The target is bS20, a protein of the small ribosomal subunit, from the Terrabacteria group. Its site consists of helical surfaces, a short connecting loop and the end of the chain.

Target sequence: MANIKSQKKRNITNAKAHERNKAVRSEMKQRTKTALNSGDEADVQAAIKRIDTAAQKGIIHKNAAARKKSRLMKQVNAAS

Starting nanobody (VHH): EVQLVESGGGVVQPGGSLRLSCAASGFSVRGAFMYWYRQAAGIERELIASISISGRTKYVDSVKGRFTISRDNSENTMYLQMNSLRAEDTGLYYCTATVFYFSSGRVRFEDYWGQGTLVTVSS

Co-folded model of the target and the binder:
Amino acid sequence: MANIKSQKKRNITNAKAHERNKAVRSEMKQRTKTALNSGDEADVQAAIKRIDTAAQKGIIHKNAAARKKSRLMKQVNAAS
Amino acid sequence: EVQLVESGGGVVQPGGSLRLSCAASGFSVRGAFMYWYRQAAGIERELIASISISGRTKYVDSVKGRFTISRDNSENTMYLQMNSLRAEDTGLYYCTATVFYFSSGRVRFEDYWGQGTLVTVSS
């Protein structure tokens, strides 16, 4: 019983982190899709920035970020 | 080694046409973001046309309907077709490219510029 209040606070904090991480992943996917559809430099740079942001925040590992950027650049180059 | 070489500039009367070429070496135009800039005397360089990797084109309002950017992947060359030329189109025209490189998990991009080709529209 002594830890009910701290566990409730920890559960609320975890739910907030989960929603924040979901939003970052969603924007990363959206920016990647936009970049592949347009092929525009600004959209490609925006997608790369969101991948790097996700890695900075620890939402994805740096190795996963490297793979995502490599795949993005290969797909952008192949779309012509 | 990367090079962009413009050609096709010259002297033309108002209402005339010119086609500028930008021959690329050291990278594929298919894999690059490419642009035309122009610079009139005493003025900053102006972006006037762009072509994306997917082939989407964009133009500033002052050249829309008169200029057409294109590229030929088999000749590794970008073009600017300029029709209905006006005196205010006079200037030094540059082609540029942004090329993305992937190395060691990082994306690096490099901007390349040609030396420019002069267009003079005079009566």
């Amino acid at each position: 019983m002594a830890n009910i209040k701290s566990q409730k606070k920890r559960n609320i904090t975890n739910a907030k982190a989960h929603e924040r991480n979901k939003a970052v992943r969603s924007e990363m996917k959206q920016r990647t899709k936009t970049a592949l559809n347009s092929g525009d430099e600004a959209d490609v740079q925006a997608a790369i920035k969101r991948i790097d942001t996700a890695a900075q925040k620890g939402i994805i590992h740096k190795n996963a970020a490297a793979r995502k950027k490599s795949r993005l650049m290969k797909q952008v180059n192949a779309a012509s | 080694e990367v090079q962009l070489v413009e050609s096709g500039g010259g002297v033309v009367q108002p209402g005339g046409s010119l086609r500028l070429s930008c021959a690329a070496s050291g990278f594929s135009v298919r894999g690059a973001f490419m642009y035309w800039y122009r610079q009139a005397a005493g003025i900053e360089r102006e972006l006037i046309a762009s072509i994306s990797i997917s082939g989407r084109t964009k133009y500033v309002d002052s050249v829309k309907g008169r200029f057409t950017i294109s590229r030929d992947n088999s000749e590794n060359t970008m073009y600017l077709q300029m029709n209905s030329l006006r005196a205010e189109d006079t200037g030094l025209y540059y082609c540029t490219a942004t090329v993305f490189y992937f190395s060691s998990g990082r994306v690096r991009f490099e901007d390349y510029w040609g030396q420019g080709t002069l267009v003079t529209v005079s009566s």

Numbering runs sequentially along each chain, without an antibody scheme. The structures and binding effects are plausible, but all are computed rather than measured.

On the target, N37 and S38 lead into the G39–D40 loop, followed by helical E41, V44, Q45 and I48. Another helical stretch presents K69, S70, M73, V76 and N77, ahead of the terminal A79 and S80. Each variant is made from and compared with the incumbent, the best design so far.

F33L/R56D makes predicted binding far weaker. In the starting binder, F33 of CDR1 lies against target G39, D40, E41 and V44, while R56 of CDR2 rests on target S38. The variant cannot be placed reliably. Losing the ring or adding negative charge near an acidic patch could be responsible.

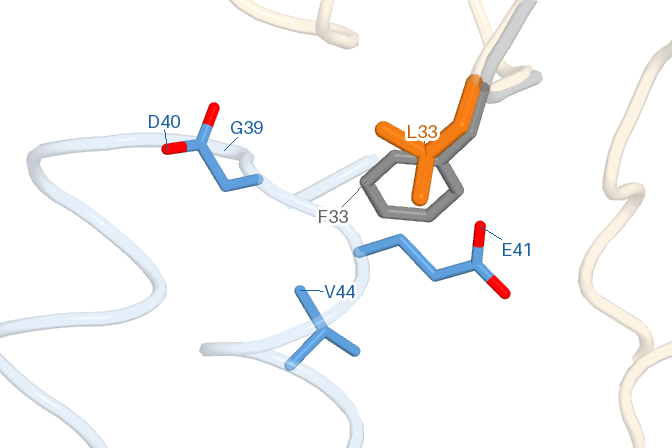
F33L overlaid on the earlier pose by target G39, D40, E41 and V44, with the old side chain gray, the new one orange and target residues blue. Throughout, dashed lines are the polar contacts of just the one model drawn; a bond that most other predictions lack is treated as absent in the text.

With T98H, in CDR3, predicted binding is about the same. Histidine, like threonine, touches and hydrogen-bonds to target E41, which may explain the tie. Binder D111 no longer sits near that like charge, to no evident benefit, and T98 stays.

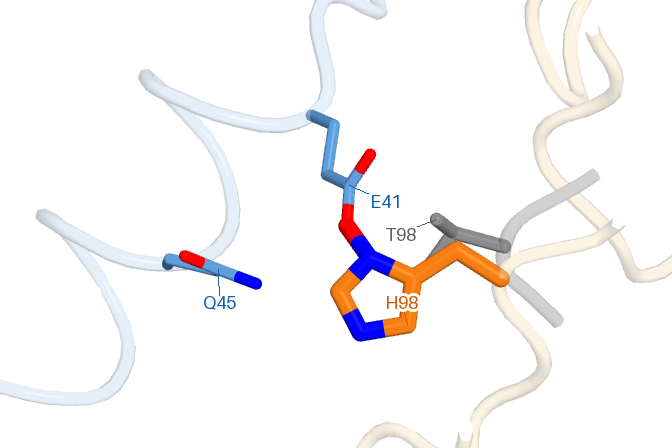
T98H beside target E41 and Q45.

I53L/F102I gives stronger predicted binding. In CDR2, leucine keeps isoleucine's contact with target V76. In CDR3, F102 lies on target K69 and S70, whereas I102 meets target M73, arguably a better partner for a nonpolar side chain. Binder F100 loses touch with target V44. Neither swap can be credited alone, and both enter the incumbent.

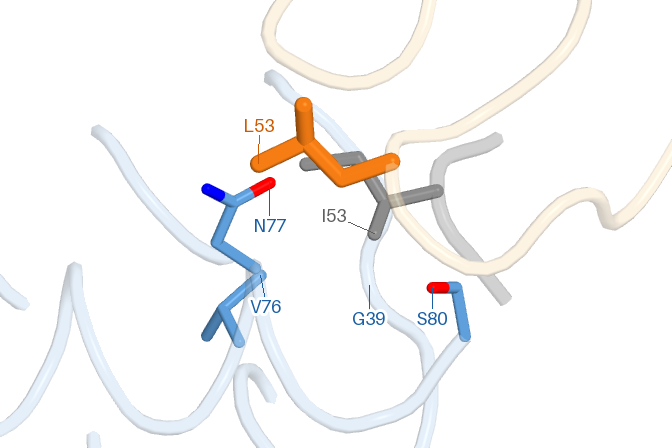
I53L among target G39, V76, N77 and S80.

Predicted binding is stronger with F100Y, which is carried forward. Either ring at this CDR3 position rests on target M73. Elsewhere, binder S54 reaches target A79, binder F109 meets target M73, and binder R56 gains a hydrogen bond to the backbone of target N37. The added hydroxyl may help by subtly reseating the binder.

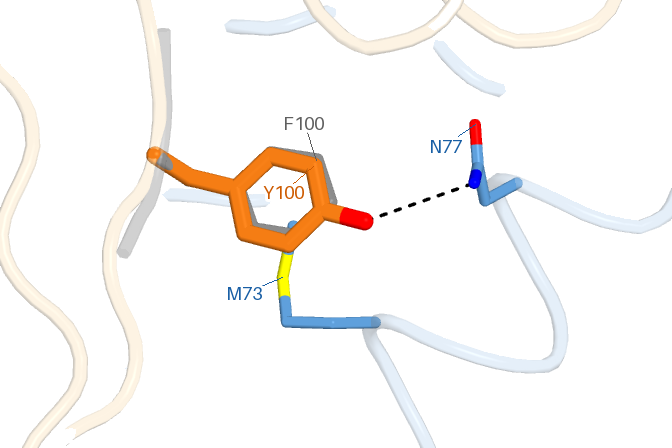
F100Y next to target M73 and N77.

Y100L/V107Y leaves predicted binding far weaker. L100 still touches target M73, but where V107 of CDR3 spans target I48, K69 and M73, tyrosine keeps only I48. Binder I102 and F109 also leave M73, although CDR2 gains hydrogen bonds to the target backbone. Poorer coverage of the methionine is a likely cause, and either swap could contribute.

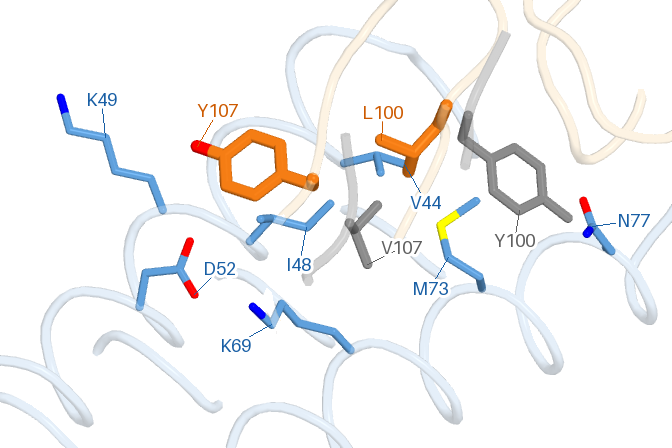
Y100L/V107Y with target residues including I48, K69 and M73.

F33H also yields far weaker predicted binding. The incumbent's phenylalanine covers target D40, E41 and V44, while the histidine variant has no dependable bound structure. A smaller, more polar ring may be a poor cover for the valine and the nonpolar parts of the two acids.

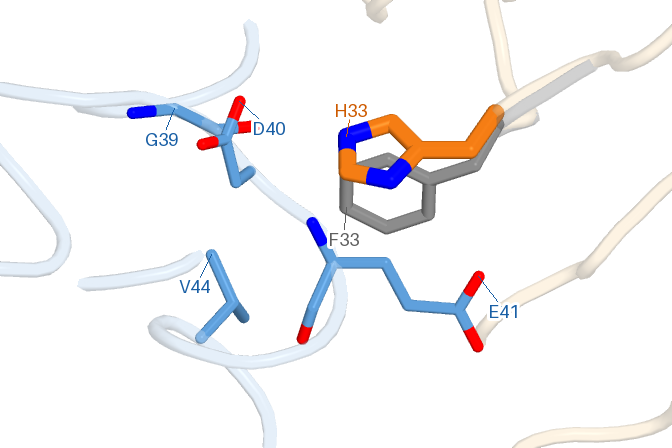
F33H superimposed on the earlier pose, near target G39, D40, E41 and V44.

For F109I, in CDR3, predicted binding is far weaker. Phenylalanine stretches across target V44, Q45, I48 and M73, but isoleucine only grazes Q45. Binder V107 loses target M73, and binder Y100 replaces T98 in bonding to target E41. The shorter, branched side chain seems unable to cover this helical surface, despite new hydrogen bonds from CDR2.

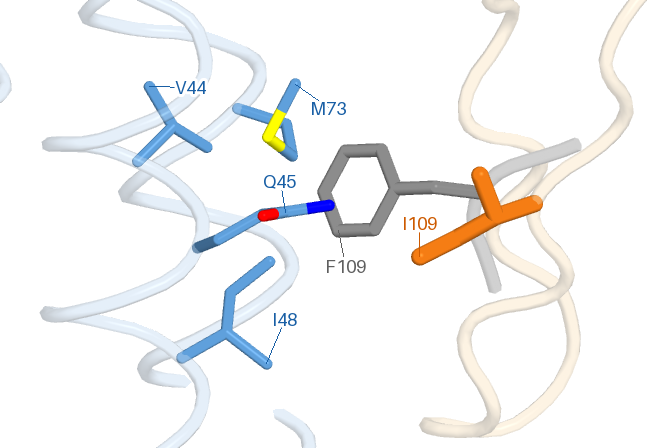
F109I facing target V44, Q45, I48 and M73.

T98K makes predicted binding weaker. Lysine trades threonine's hydrogen bond to target E41 for a salt bridge, which looks attractive locally. Other contacts shift, however: binder R30 and S52 gain hydrogen bonds, while binder S54 and F109 lose target A79 and M73, respectively. Accommodating the long side chain may cost more than the charge pair returns.

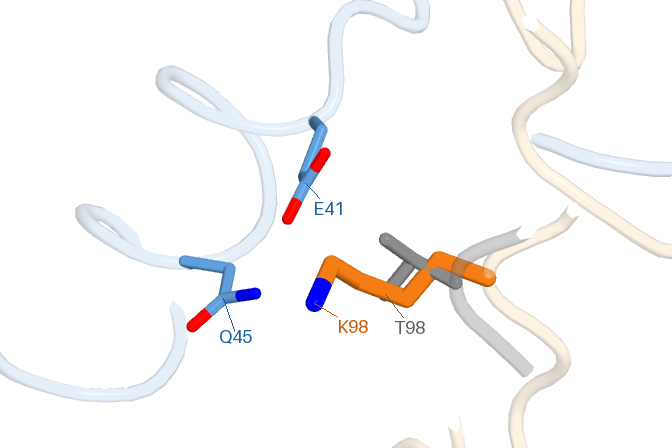
T98K near target E41 and Q45.

Predicted binding is essentially unchanged by L53I/T98S, so the incumbent stands. Binder position 53 moves from target V76 to N77, and serine keeps the hydrogen bond to target E41 without threonine's packing. Binder R30 and S54 pick up target N77 and S80, respectively. Both conservative swaps appear tolerable, though their effects could cancel.

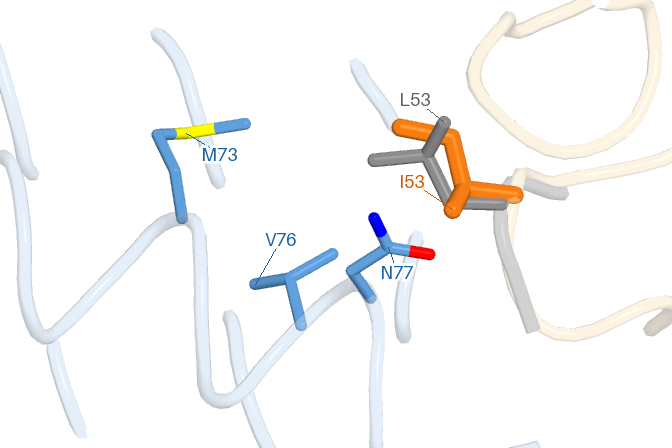
L53I alongside target M73, V76 and N77.

With T98D, predicted binding is weaker. Aspartate still touches target E41, but a hydrogen bond gives way to two neighboring negative charges. That repulsion probably outweighs any relief from binder D111 no longer being close to the same glutamate.

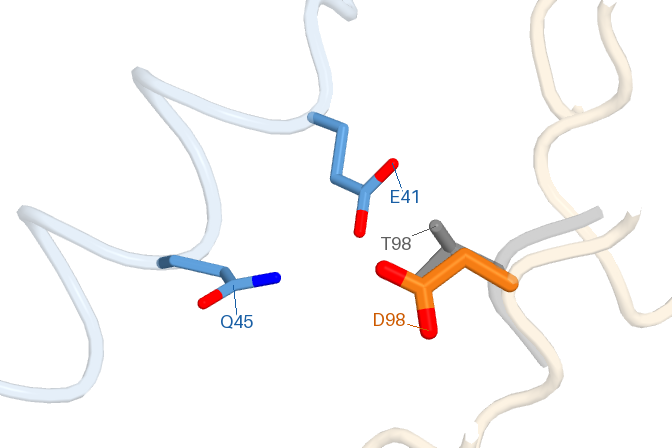
T98D with target E41 and Q45.

L53N results in far weaker predicted binding. Leucine sits against target V76, and no trustworthy pose emerges with asparagine. The two side chains are similar in size, which suggests that a polar amide is a poor match for this hydrophobic spot.

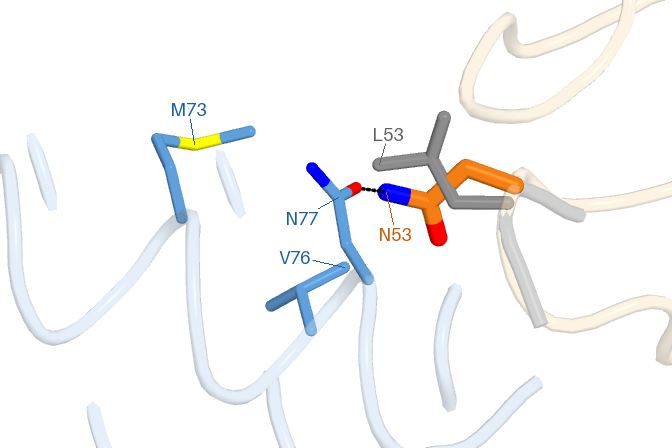
L53N near target M73, V76 and N77.

Predicted binding is far weaker for L53F as well. The ring keeps target V76 and adds target L36 and G39, with a backbone hydrogen bond to the latter. Meanwhile, binder S54 leaves target A79, and binder R56 and T98 lose their bonds to target N37 and E41, respectively, as others form. The extra bulk may force a less favorable seating, even though it adds local contacts.

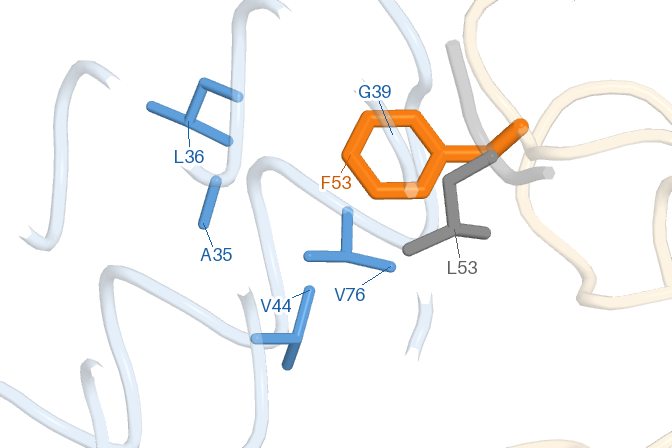
L53F by target L36, G39 and V76, with the old binder overlaid on the new pose.

R56S gives weaker predicted binding. Arginine leans on target S38 and hydrogen-bonds to the backbone of target N37 and S38, whereas serine makes no lasting contact. Binder S54 also loses target A79. Serine is presumably too short to reach the carbonyls at this helix end.

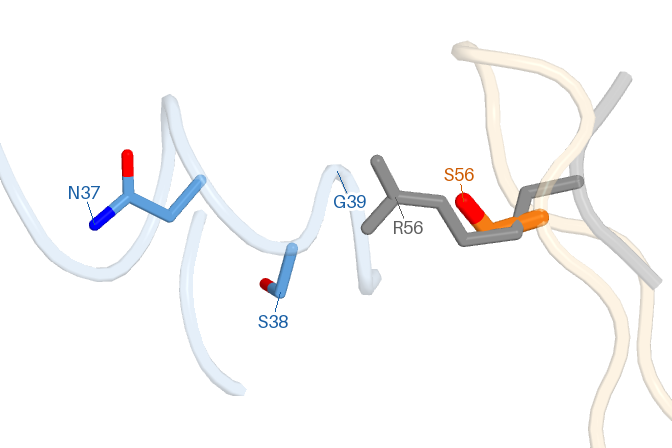
R56S opposite target N37, S38 and G39.

F33W makes predicted binding stronger and joins the incumbent. Tryptophan retains phenylalanine's contacts with target D40, E41 and V44 and adds a hydrogen bond to the backbone of target G39. A broad ring with its own NH donor seems well suited to this loop, even though binder F109 loses target M73.

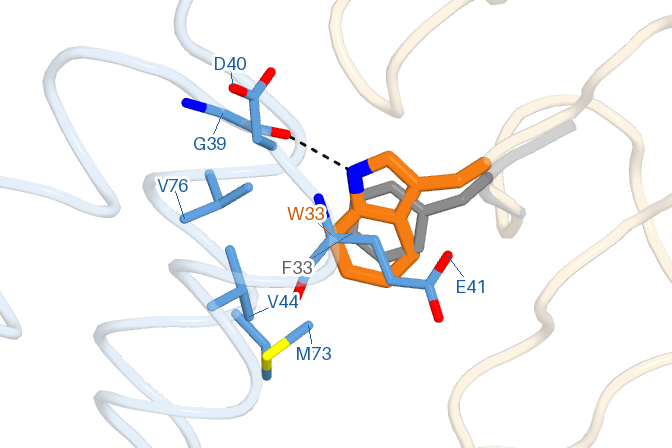
F33W with target residues including G39, D40, E41 and V44.

Under G105D/F109Q, predicted binding becomes far weaker. In the incumbent's CDR3, the G105 backbone hydrogen-bonds to target K69, and F109 lies on target Q45 and I48. The variant's placement is too uncertain to assign contacts. Losing the ring would fit the F109I result, but replacing a flexible glycine may also distort the loop.

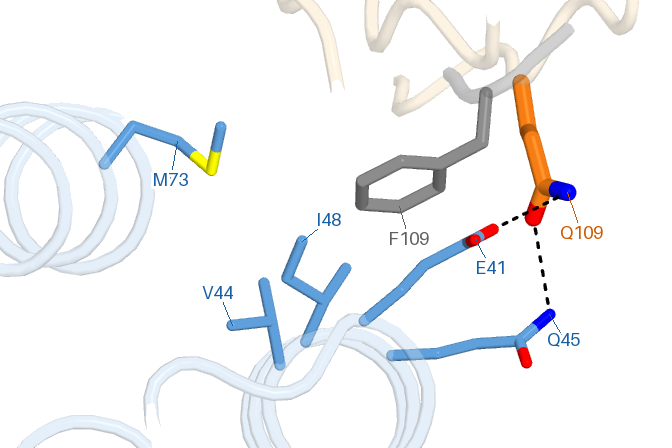
F109Q amid target E41, V44, Q45, I48 and M73.

K58H/T98Y produces far weaker predicted binding. K58 of CDR2 forms a salt bridge with target D40, which histidine merely brushes. Y98 touches target E41 without threonine's hydrogen bond, and binder I102 slides from target M73 to S70 and K74. Weakened pairing with both acids is a plausible cause, though the swaps' shares cannot be separated.

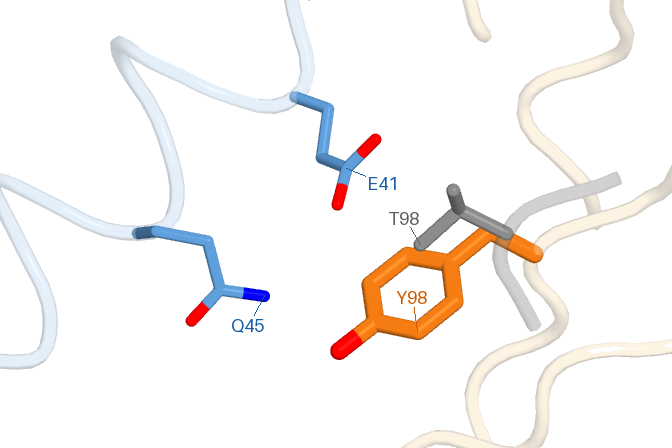
T98Y by target E41 and Q45.

The best design overall carries F33W/I53L/F100Y/F102I. Its predicted binding is far stronger than the starting design's, and its interface is modelled with confidence.

Final sequence: EVQLVESGGGVVQPGGSLRLSCAASGFSVRGAWMYWYRQAAGIERELIASISLSGRTKYVDSVKGRFTISRDNSENTMYLQMNSLRAEDTGLYYCTATVYYISSGRVRFEDYWGQGTLVTVSS

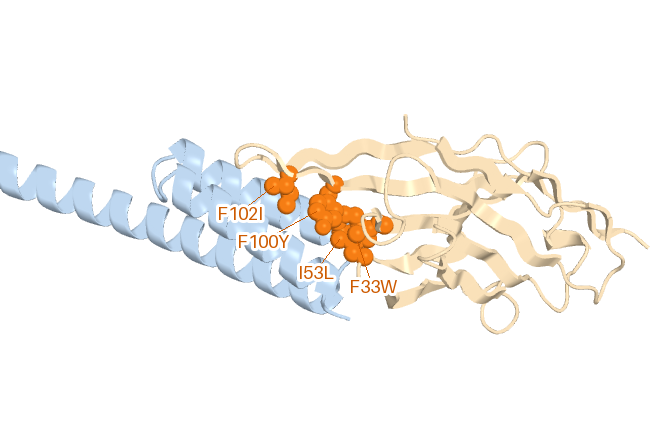
The whole final complex, with the target pale blue, the binder pale orange and side chains that differ from the start as orange spheres.

Around the target's acidic loop, the predictions favor a large aromatic ring supported by hydrogen-bond donors. Tryptophan does best at binder position 33. Binder R56 reaches the backbone of target N37 and S38, binder K58 pairs with target D40, and binder Y35 and T98 bond to target E41. Position 98 appears to suit a modestly sized donor, with histidine matching threonine and both lysine and aspartate falling short.

Along the helices, they favor nonpolar coverage. Binder Y100, I102 and V107 gather around target M73, with Y100 also bonding to target N77 in the final model, while binder F109 supplies a ring for target Q45 and I48. Binder position 53 suits a medium aliphatic side chain near target V76 and N77, and binder G105 offers its backbone to target K69, although that glycine is never varied alone.

On these predictions, the binder changes to avoid are smaller side chains at 33, 56 or 109, a polar or aromatic residue at 53, and a charge at 98. A new salt bridge or extra local contact is worth judging against what the rest of the interface gives up.